# Fitting a minibinder to a beta-lactamase hydrolase-like protein

The surface this binder covers combines helices, short stretches of strand and several loops, with greasy side chains set among polar and charged ones. It belongs to a beta-lactamase hydrolase-like protein from Mucilaginibacter.

Target sequence: MLACSGQPSEGQLSLIAAEGYRVIINLGLADGKYALADEAASVKQSGMNYHHIPVQFDDPHINELTAFFEIMNLHKSDKTLVHCAANYRASAFTGLYLFSTGQLNEDEMLSFIQDVWQPDTIWDQFIEESMEFIKRT

Starting minibinder, 77 residues: DLKKIFKEFFEKLKKVEKITEYFKLMNKFRRKVREYVKELGEEKILELFKEEAEAEDKKVLEKRERFANYPFLVDKE

Computed backbone of the complex, before any changes:
């Protein structure tokens, strides 16, 4: 089971764990406006595994996506929450992952992301390049 | 029509049972208020949201307390 969101609060992490989630992947910046003081510690305190892949909103990279895929594949039998500040980065990376595994086709992946936000020019280009990367590999 | 957006959010919030359902509701809410946040600023929108929430019934208050209701009204990541 896979979910994505904006930044959880400290209290929301314990609710996420209570729903059976075992893994948190944070794509936001550690010094972002909504970042927790020590999210790794907070996630561990809730009994979950924590991974942090900081993605600059104005400059996403394929190597960040492949690192994300590796973590997702490591935990594919675990309920995982992927988040950033406002769910923009998280929904894009999650949609691309579901496309890469064949769970979503291209149109379904685009709809998944567009239910959250309308990507800007940078992210439209990144999503297209990422799809081409996924198709090649 | 900001007050309508707030009222729709509160009506849907009454039906939320899981934190992941709350996250989906928050995402839709943020999308609907984005242009107002750009125009009026996050602080003003939060002020208006809190004012409207205080007029809501007990069930809304219980859901807000349960889910640690922190609407992050970001206009960008």
């Amino acid at each position: 089971m896979l979910a994505c969101s904006g930044q959880p609060s400290e209290g929301q992490l314990s609710l996420i764990a209570a729903e059976g989630y075992r893994v948190i992947i944070n794509l936001g910046l550690a010094d972002g406006k909504y970042a927790l003081a020590d999210e790794a510690a907070s996630v561990k305190q809730s009994g979950m595994n924590y991974h942090h892949i900081p993605v600059q909103f104005d400059d996403p990279h394929i190597n960040e996506l492949t690192a994300f895929f590796e973590i997702m594949n490591l935990h594919k039998s675990d309920k995982t929450l992927v988040h950033c500040a406002a769910n923009y980065r998280a929904s894009a990376f999650t949609g691309l992952y579901l496309f890469s595994t064949g769970q979503l086709n291209e149109d379904e992946m685009l709809s998944f992301i567009q239910d959250v936000w309308q990507p800007d020019t940078i992210w439209d280009q990144f999503i297209e390049e990422s799809m081409e990367f996924i198709k090649r590999t | 029509d900001l007050k309508k957006i707030f009222k729709e959010f509160f009506e849907k919030l009454k039906k939320v049972e899981k934190i992941t359902e709350y996250f989906k509701l928050m995402n839709k809410f943020r999308r609907k208020v984005r242009e107002y946040v750009k125009e009026l600023g996050e602080e003003k929108i939060l002020e208006l949201f809190k004012e409207e929430a205080e007029a809501e019934d007990k069930k809304v208050l219980e859901k807000r307390e349960r889910f640690a209701n922190y609407p992050f009204l970001v206009d960008k990541e």

At the outset, the binder's second helix lays I19 against target Q12, L15, I16 and E19, and F23 against target S5, Q12, I16 and L81. The binder's tail reaches the target loops around Y34 and A86. Every structure and outcome here is a computed prediction, and none has been checked by experiment. Each mutant is compared with its parent, the best design so far.

## 1. I19L, F23Y, N27Q and R34N

Problem: Is the target predicted to be bound less tightly after I19L, F23Y, N27Q and R34N?

Solution: Yes, far less tightly in the prediction, so the parent stays. All four changes lie in the second helix. They alter the packing residues I19 and F23, lengthen the lightly engaged N27 and remove the arginine that hydrogen bonds to target Y88. The mutant cannot be placed reliably on the target, and no single change can be blamed.

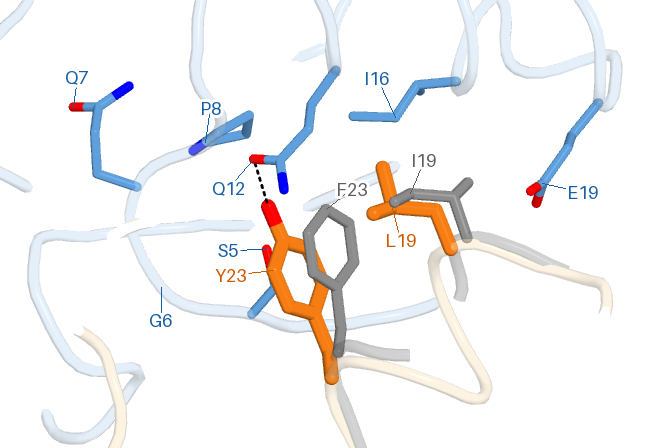
I19L and F23Y near target S5, Q12, I16 and E19, with old side chains gray, new ones orange and target residues blue. Here and below, any dashes link polar atoms that lie close in one sampled model; the text counts only contacts that most of the models share.

## 2. N27Y

Problem: Before N27Y goes on an order sheet, should we expect it to hurt binding?

Solution: No, it is predicted to be essentially neutral. Binder N27 only grazes target N87 and V116, whereas the tyrosine rests against V116. Elsewhere, binder E42 loses its hydrogen bond to target Y34, which may cancel the gain. The parent is kept.

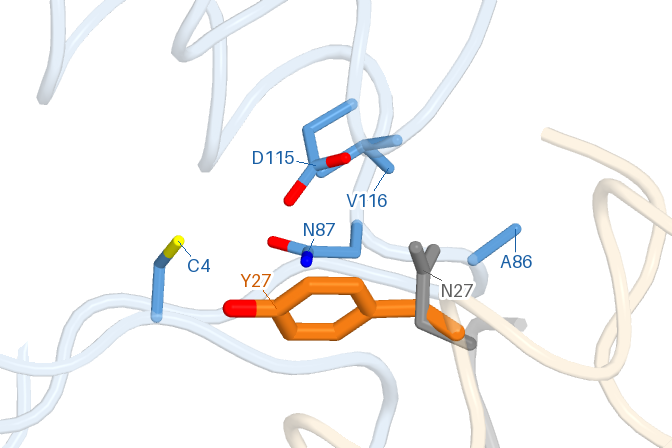
N27Y beside target N87, D115 and V116.

## 3. F6L, K18G, R31K and F72K

Problem: Is the modelled interaction reinforced by F6L, K18G, R31K and F72K?

Solution: No, it is predicted to be severely undermined, and the changes are dropped. In the parent, K18 leans on target E19, R31 hydrogen bonds to the backbone of target Q114, and F72 touches target Y34. Binder F6, in the first helix, has no lasting target contact but might support the fold. With no trustworthy placement for the mutant, the cause remains open.

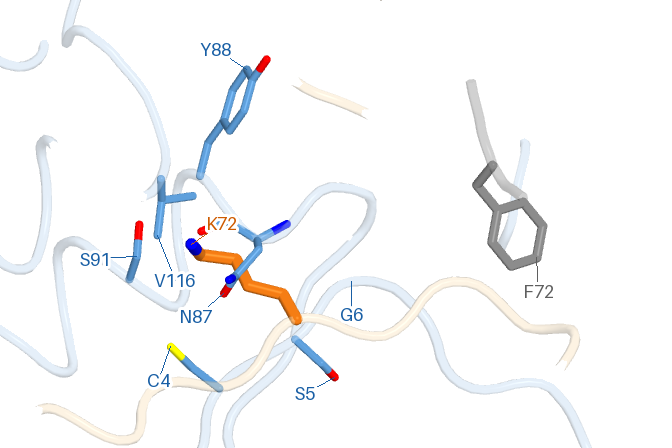
F72K, with the mutant laid onto the earlier design's pose, near target S5, G6, N87 and Y88.

## 4. K76E

Problem: Pick the word for the K76E mutant's predicted binding: stronger or weaker?

Solution: Stronger, by the computation, and this mutant becomes the parent. The tail lysine has no steady partner. The glutamate nestles against target F57, A86 and Y88, hydrogen bonds to the backbone of A86, N87 and Y88, and forms a salt bridge with target R89. Backbone amides beside an arginine suit a carboxylate, which probably explains the gain. Binder E77 also gains a bond to the backbone of target K33, while binder E42 loses its bond to target Y34.

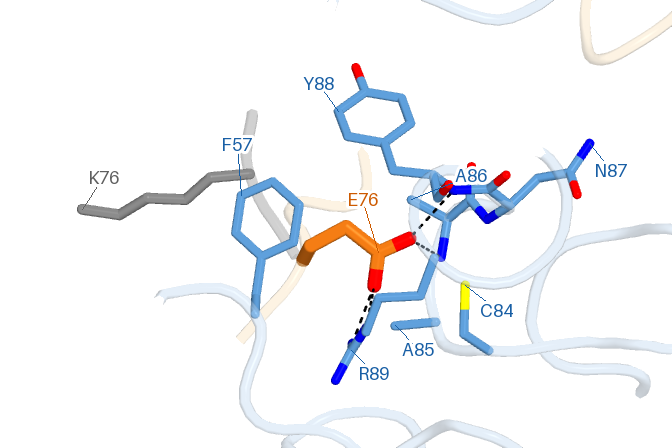
K76E among target F57, A86, N87, Y88 and R89.

## 5. K18E, F23Q, R31T and D75E

Problem: How does predicted binding shift, if at all, with K18E, F23Q, R31T and D75E?

Solution: The computed shift is sharply downward, and the parent stands. No dependable complex emerges, so we can only infer from the parent. K18E brings an acid near target E19, F23Q puts a polar group by target I16 and L81, and R31T shortens a side chain that reaches target Q114 and W117. Binder D75 has little contact to lose.

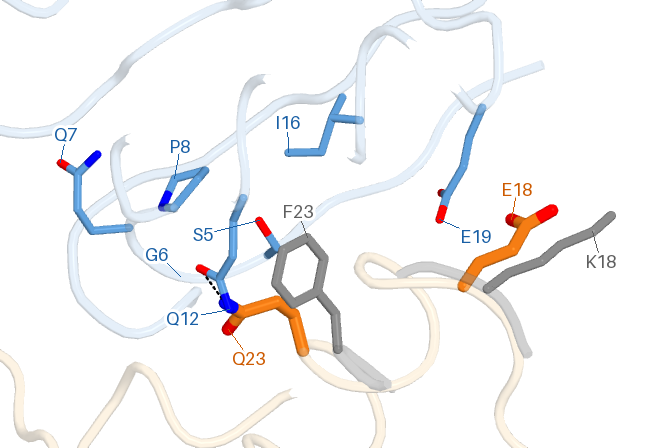
F23Q and K18E near target S5, Q12, I16 and E19.

## 6. K18D, Y22R, A68Y and N69S

Problem: What do K18D, Y22R, A68Y and N69S do to the modelled strength of the complex?

Solution: They weaken it greatly in the model, and none is kept. Binder A68 sits against target Q12, where a tyrosine may be too bulky, and K18D may repel target E19. Binder Y22 only brushes Q12, and binder N69 has no stable contact. These are guesses, because the mutant's position on the target is uncertain.

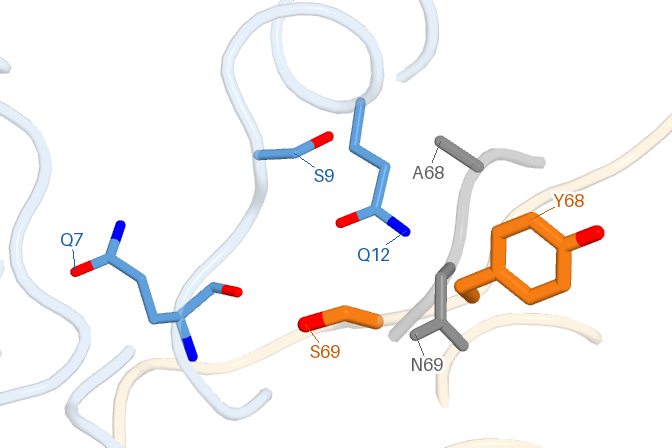
A68Y and N69S, with the mutant laid onto the earlier design's pose, near target Q7, S9 and Q12.

## 7. F67L, A68G and V74L

Problem: Should we expect the target to be held less tightly after F67L, A68G and V74L?

Solution: No, more tightly in the prediction, and all three carry forward. In the fourth helix, L67 keeps the backbone hydrogen bond to target Q12. Binder G68 largely lets go of Q12, while its neighbor N69 gains a backbone bond to it. In the tail, L74 covers target Y34 and A86, as valine does. Glycine's flexibility or leucine's longer reach may help, but their effects cannot be separated.

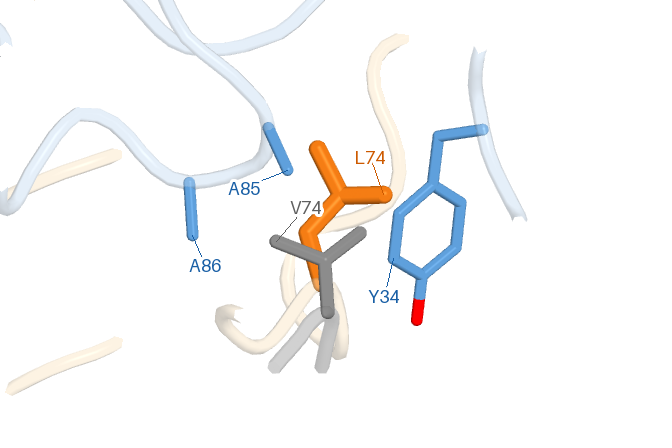
V74L beside target Y34, A85 and A86.

## 8. R31Y

Problem: Suppose R31Y is up for ordering: is it predicted to hurt binding?

Solution: No, the computed effect is about neutral, and the parent remains. Arginine and tyrosine both lie against target W117. Each offers a flat surface to the indole ring, which may be why either serves at this helix position.

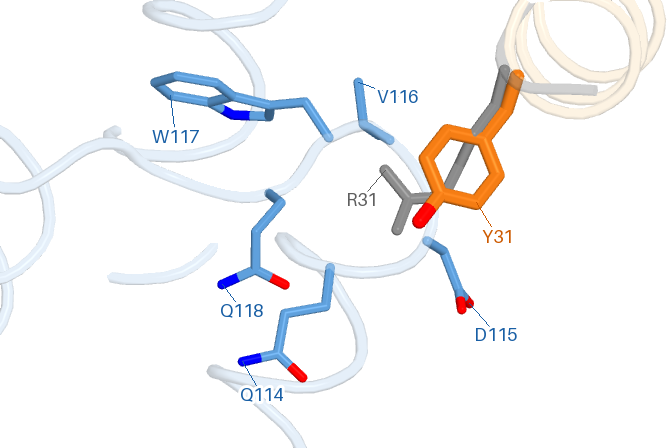
R31Y near target Q114, V116 and W117.

## 9. Y70D, E76K and E77Q

Problem: Are Y70D, E76K and E77Q expected to reinforce the interaction?

Solution: No, it is predicted to stay about as it is, so the parent is retained. Y70D gives up contact with target G6. E76K loses the backbone bonds and the salt bridge to target R89, keeping only contact with target F57, while binder position 77 stays loosely engaged.

New bonds elsewhere may compensate: binder N27, R34 and E42 link to target N87, V116 and K33, respectively. The value of E76 seems to depend on its surroundings.

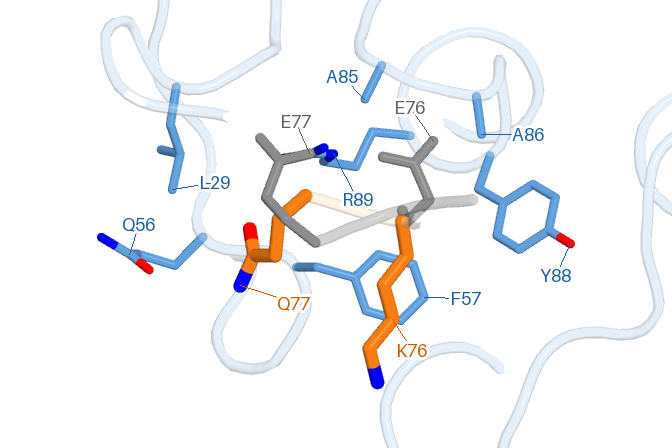
E76K and E77Q near target F57, A86, Y88 and R89.

## 10. E35K

Problem: Stronger or weaker: which describes the computed binding of the E35K mutant?

Solution: Neither, as it is predicted to be about equal, and the parent stays. This second-helix position makes no lasting target contact with either charge, which plausibly explains the tolerance. Elsewhere, binder N27 gains a hydrogen bond, while binder T20, N69 and Y70 shed contacts.

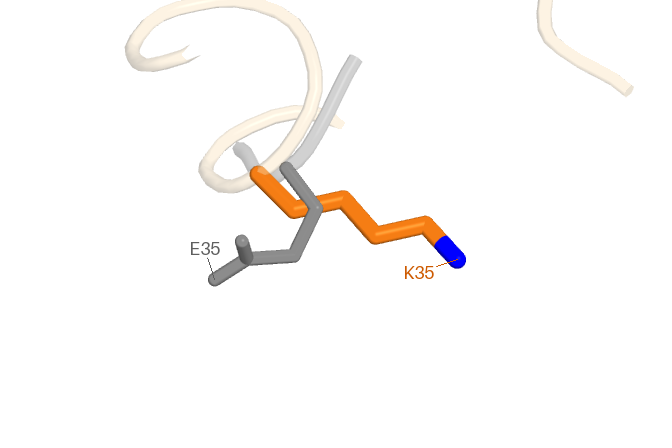
E35K, with no target residue close enough to be drawn.

## 11. T20V, F23W and R31Y

Problem: Can you tell which way modelled binding moves, if at all, with T20V, F23W and R31Y?

Solution: It moves far downward in the model, and the mutant is set aside. Valine lacks threonine's hydroxyl, and binder position 20 loses its hydrogen bonds to target E19. The tryptophan leaves target I16 and L81 for G6, Q7 and P8, perhaps because it is too large for phenylalanine's seat. Binder Y70 also loses target G6. Binder Y31 touches target V116 and W117, and since R31Y alone is neutral, suspicion falls on the other two changes.

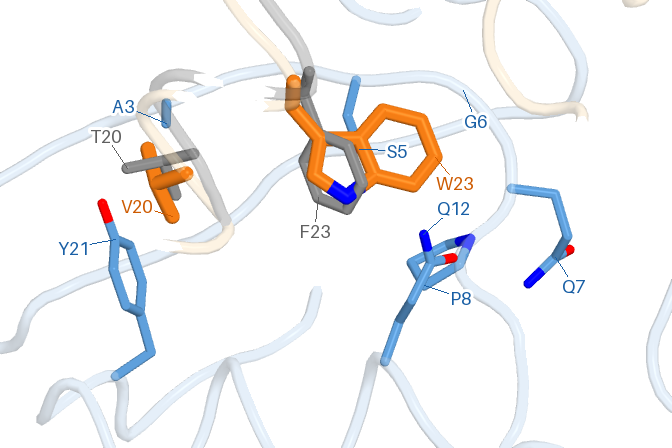
F23W and T20V near target A3, S5, P8, Q12 and Y21.

## 12. N27S, R31K, L73N and E77P

Problem: What is the predicted effect of N27S, R31K, L73N and E77P on the strength of the complex?

Solution: They are predicted to strengthen it greatly, making this the parent. On the helix, S27 hydrogen bonds to target N87 and touches V116, while K31 bonds to the backbone of target Q114 and lies along V116 and W117.

Two loosely engaged tail positions now settle in. N73 meets target Y34 and bonds to the backbone of A85. P77 sits against target F57 and Y88, aromatic partners that suit a proline ring, and bonds backbone to backbone with target A86. Binder D75 gains a salt bridge to target K33, although binder N69 and Y70 lose contacts. The credit belongs to the changes as a set.

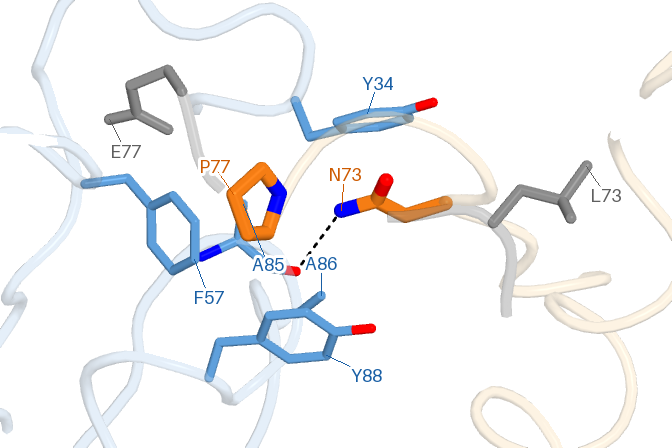
E77P and L73N, with the old binder laid onto the new pose, near target Y34, F57, A85, A86 and Y88.

## 13. S27D, R30K and E76S

Problem: Will the modelled grip on the target loosen after S27D, R30K and E76S?

Solution: Yes, it is predicted to loosen, so the parent is kept. In this parent, E76 has moved to target G32, K33, Y34 and A85, and the shorter serine keeps only Y34. Lysine at binder position 30 loses arginine's bond to the backbone of target A86. Binder D27 preserves serine's contacts, so the other two changes are likelier causes, though neither is isolated.

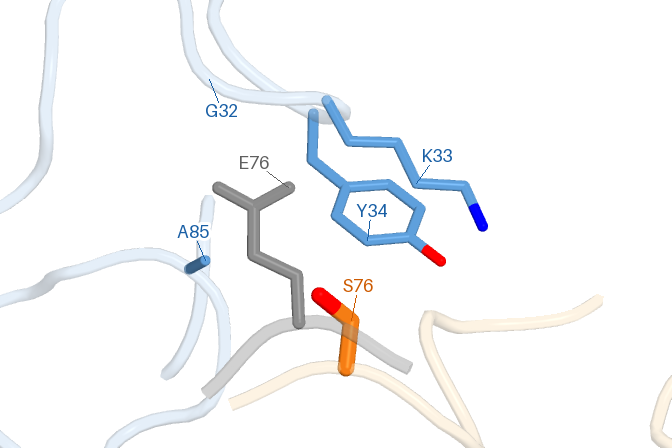
E76S beside target G32, K33, Y34 and A85.

## 14. F72Y

Problem: Before anyone orders F72Y, does the model say it hurts binding?

Solution: Yes, predicted binding suffers, and F72 stays. In this parent, the tail phenylalanine has no steady target contact, whereas tyrosine reaches target G6. Meanwhile, binder R30 trades its bond to the backbone of target A86 for contacts with target Y88. That exchange may be costly, but the contacts do not clearly explain the loss.

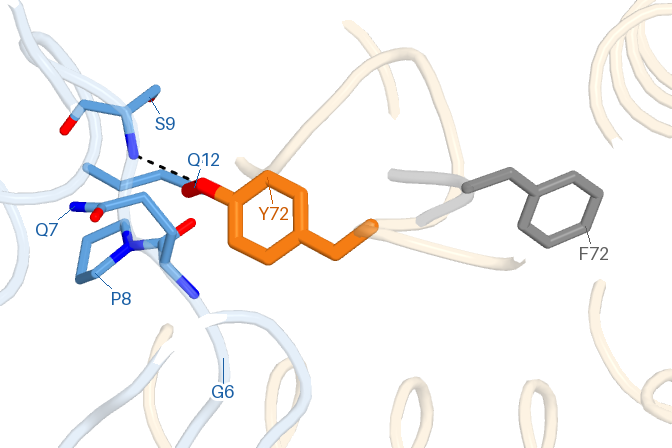
F72Y near target G6, Q7, P8 and Q12.

## 15. K18E, F23M and L67K

Problem: Is the computed interaction likely to be reinforced by K18E, F23M and L67K?

Solution: No, it is predicted to be badly undermined, and the parent holds. Binder E18 puts a negative charge next to target E19. The flexible methionine keeps target S5 and P8 but loses Q12, I16 and L81. Binder K67 retains the backbone bond to target Q12, so repulsion and lost packing are the more plausible causes.

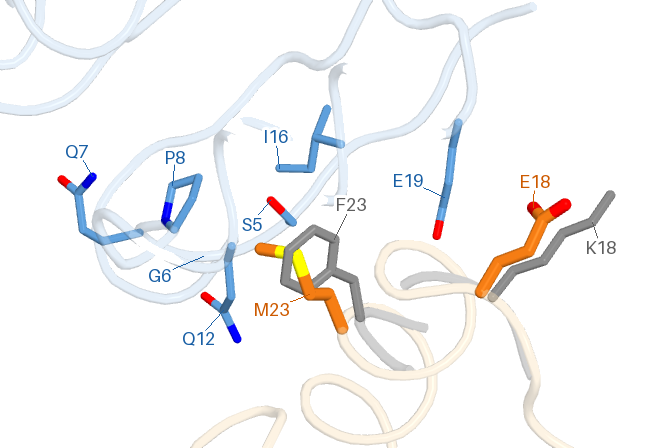
F23M and K18E near target S5, P8, Q12, I16 and E19.

## 16. K18N

Problem: Which word fits the K18N mutant's expected binding, stronger or weaker?

Solution: Weaker, according to the prediction, so K18 is retained. Asparagine in this loop still touches target E19 but offers it no positive charge. That loss probably matters, since the mutant falls behind even as binder E42 gains bonds to target K33 and Y34.

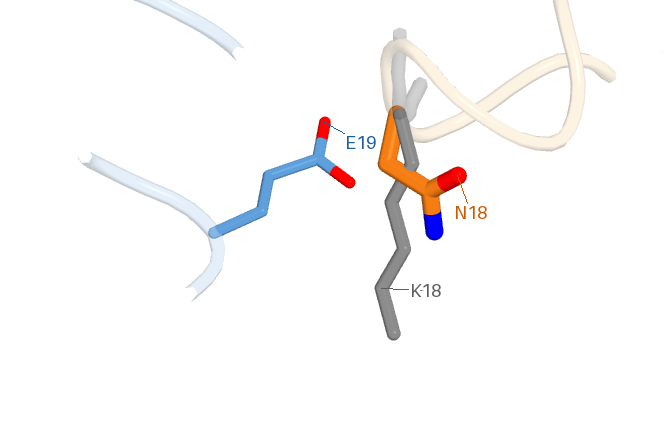
K18N beside target E19.

## What this target wants from a binder

The best design is mutant 12, predicted to bind far better than the start, with a confidently modelled interface. It carries N27S, R31K, F67L, A68G, L73N, V74L, K76E and E77P.

Final sequence: DLKKIFKEFFEKLKKVEKITEYFKLMSKFRKKVREYVKELGEEKILELFKEEAEAEDKKVLEKRERLGNYPFNLDEP

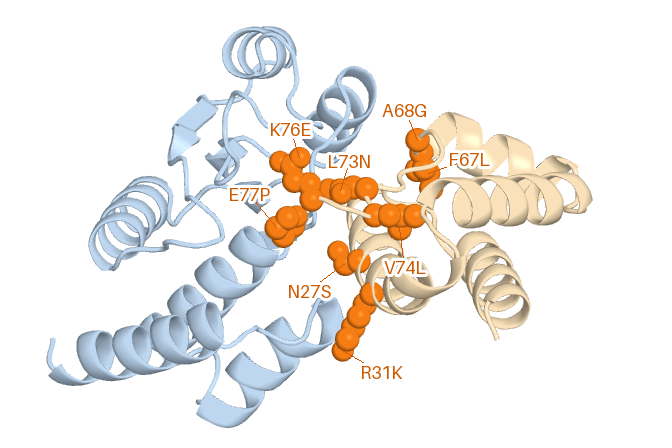
The whole final complex, with the target pale blue, the binder pale orange and side chains that differ from the start as orange spheres.

Around target E19, the predictions favor a positive side chain at binder position 18, accompanied by the hydrophobic I19 and hydrogen-bonding T20. Over target I16 and L81, they favor phenylalanine at position 23. Every mutant that replaces it fares far worse, though each carries other changes too. Further along the helix, the favored design uses S27, R30, K31 and R34 to hydrogen bond to target N87, A86, Q114 and Y88. Binder positions 27 and 31 each tolerate tyrosine in earlier parents, and position 35 accepts a charge reversal.

At the target loops around Y34 and A86, the predictions favor a tail that mixes compact packing groups, L74 and P77, with the polar N73 and the acidic D75 and E76. Of the retained changes, only K76E shows a benefit on its own, and its partners shift with the rest of the design.

The predictions argue against removing the positive charge at binder position 18, changing the size or polarity of F23, or adding a hydroxyl to F72. Less directly, they also warn against giving up the hydrogen bonds of binder T20 and, in the final arrangement, those of R30 and E76.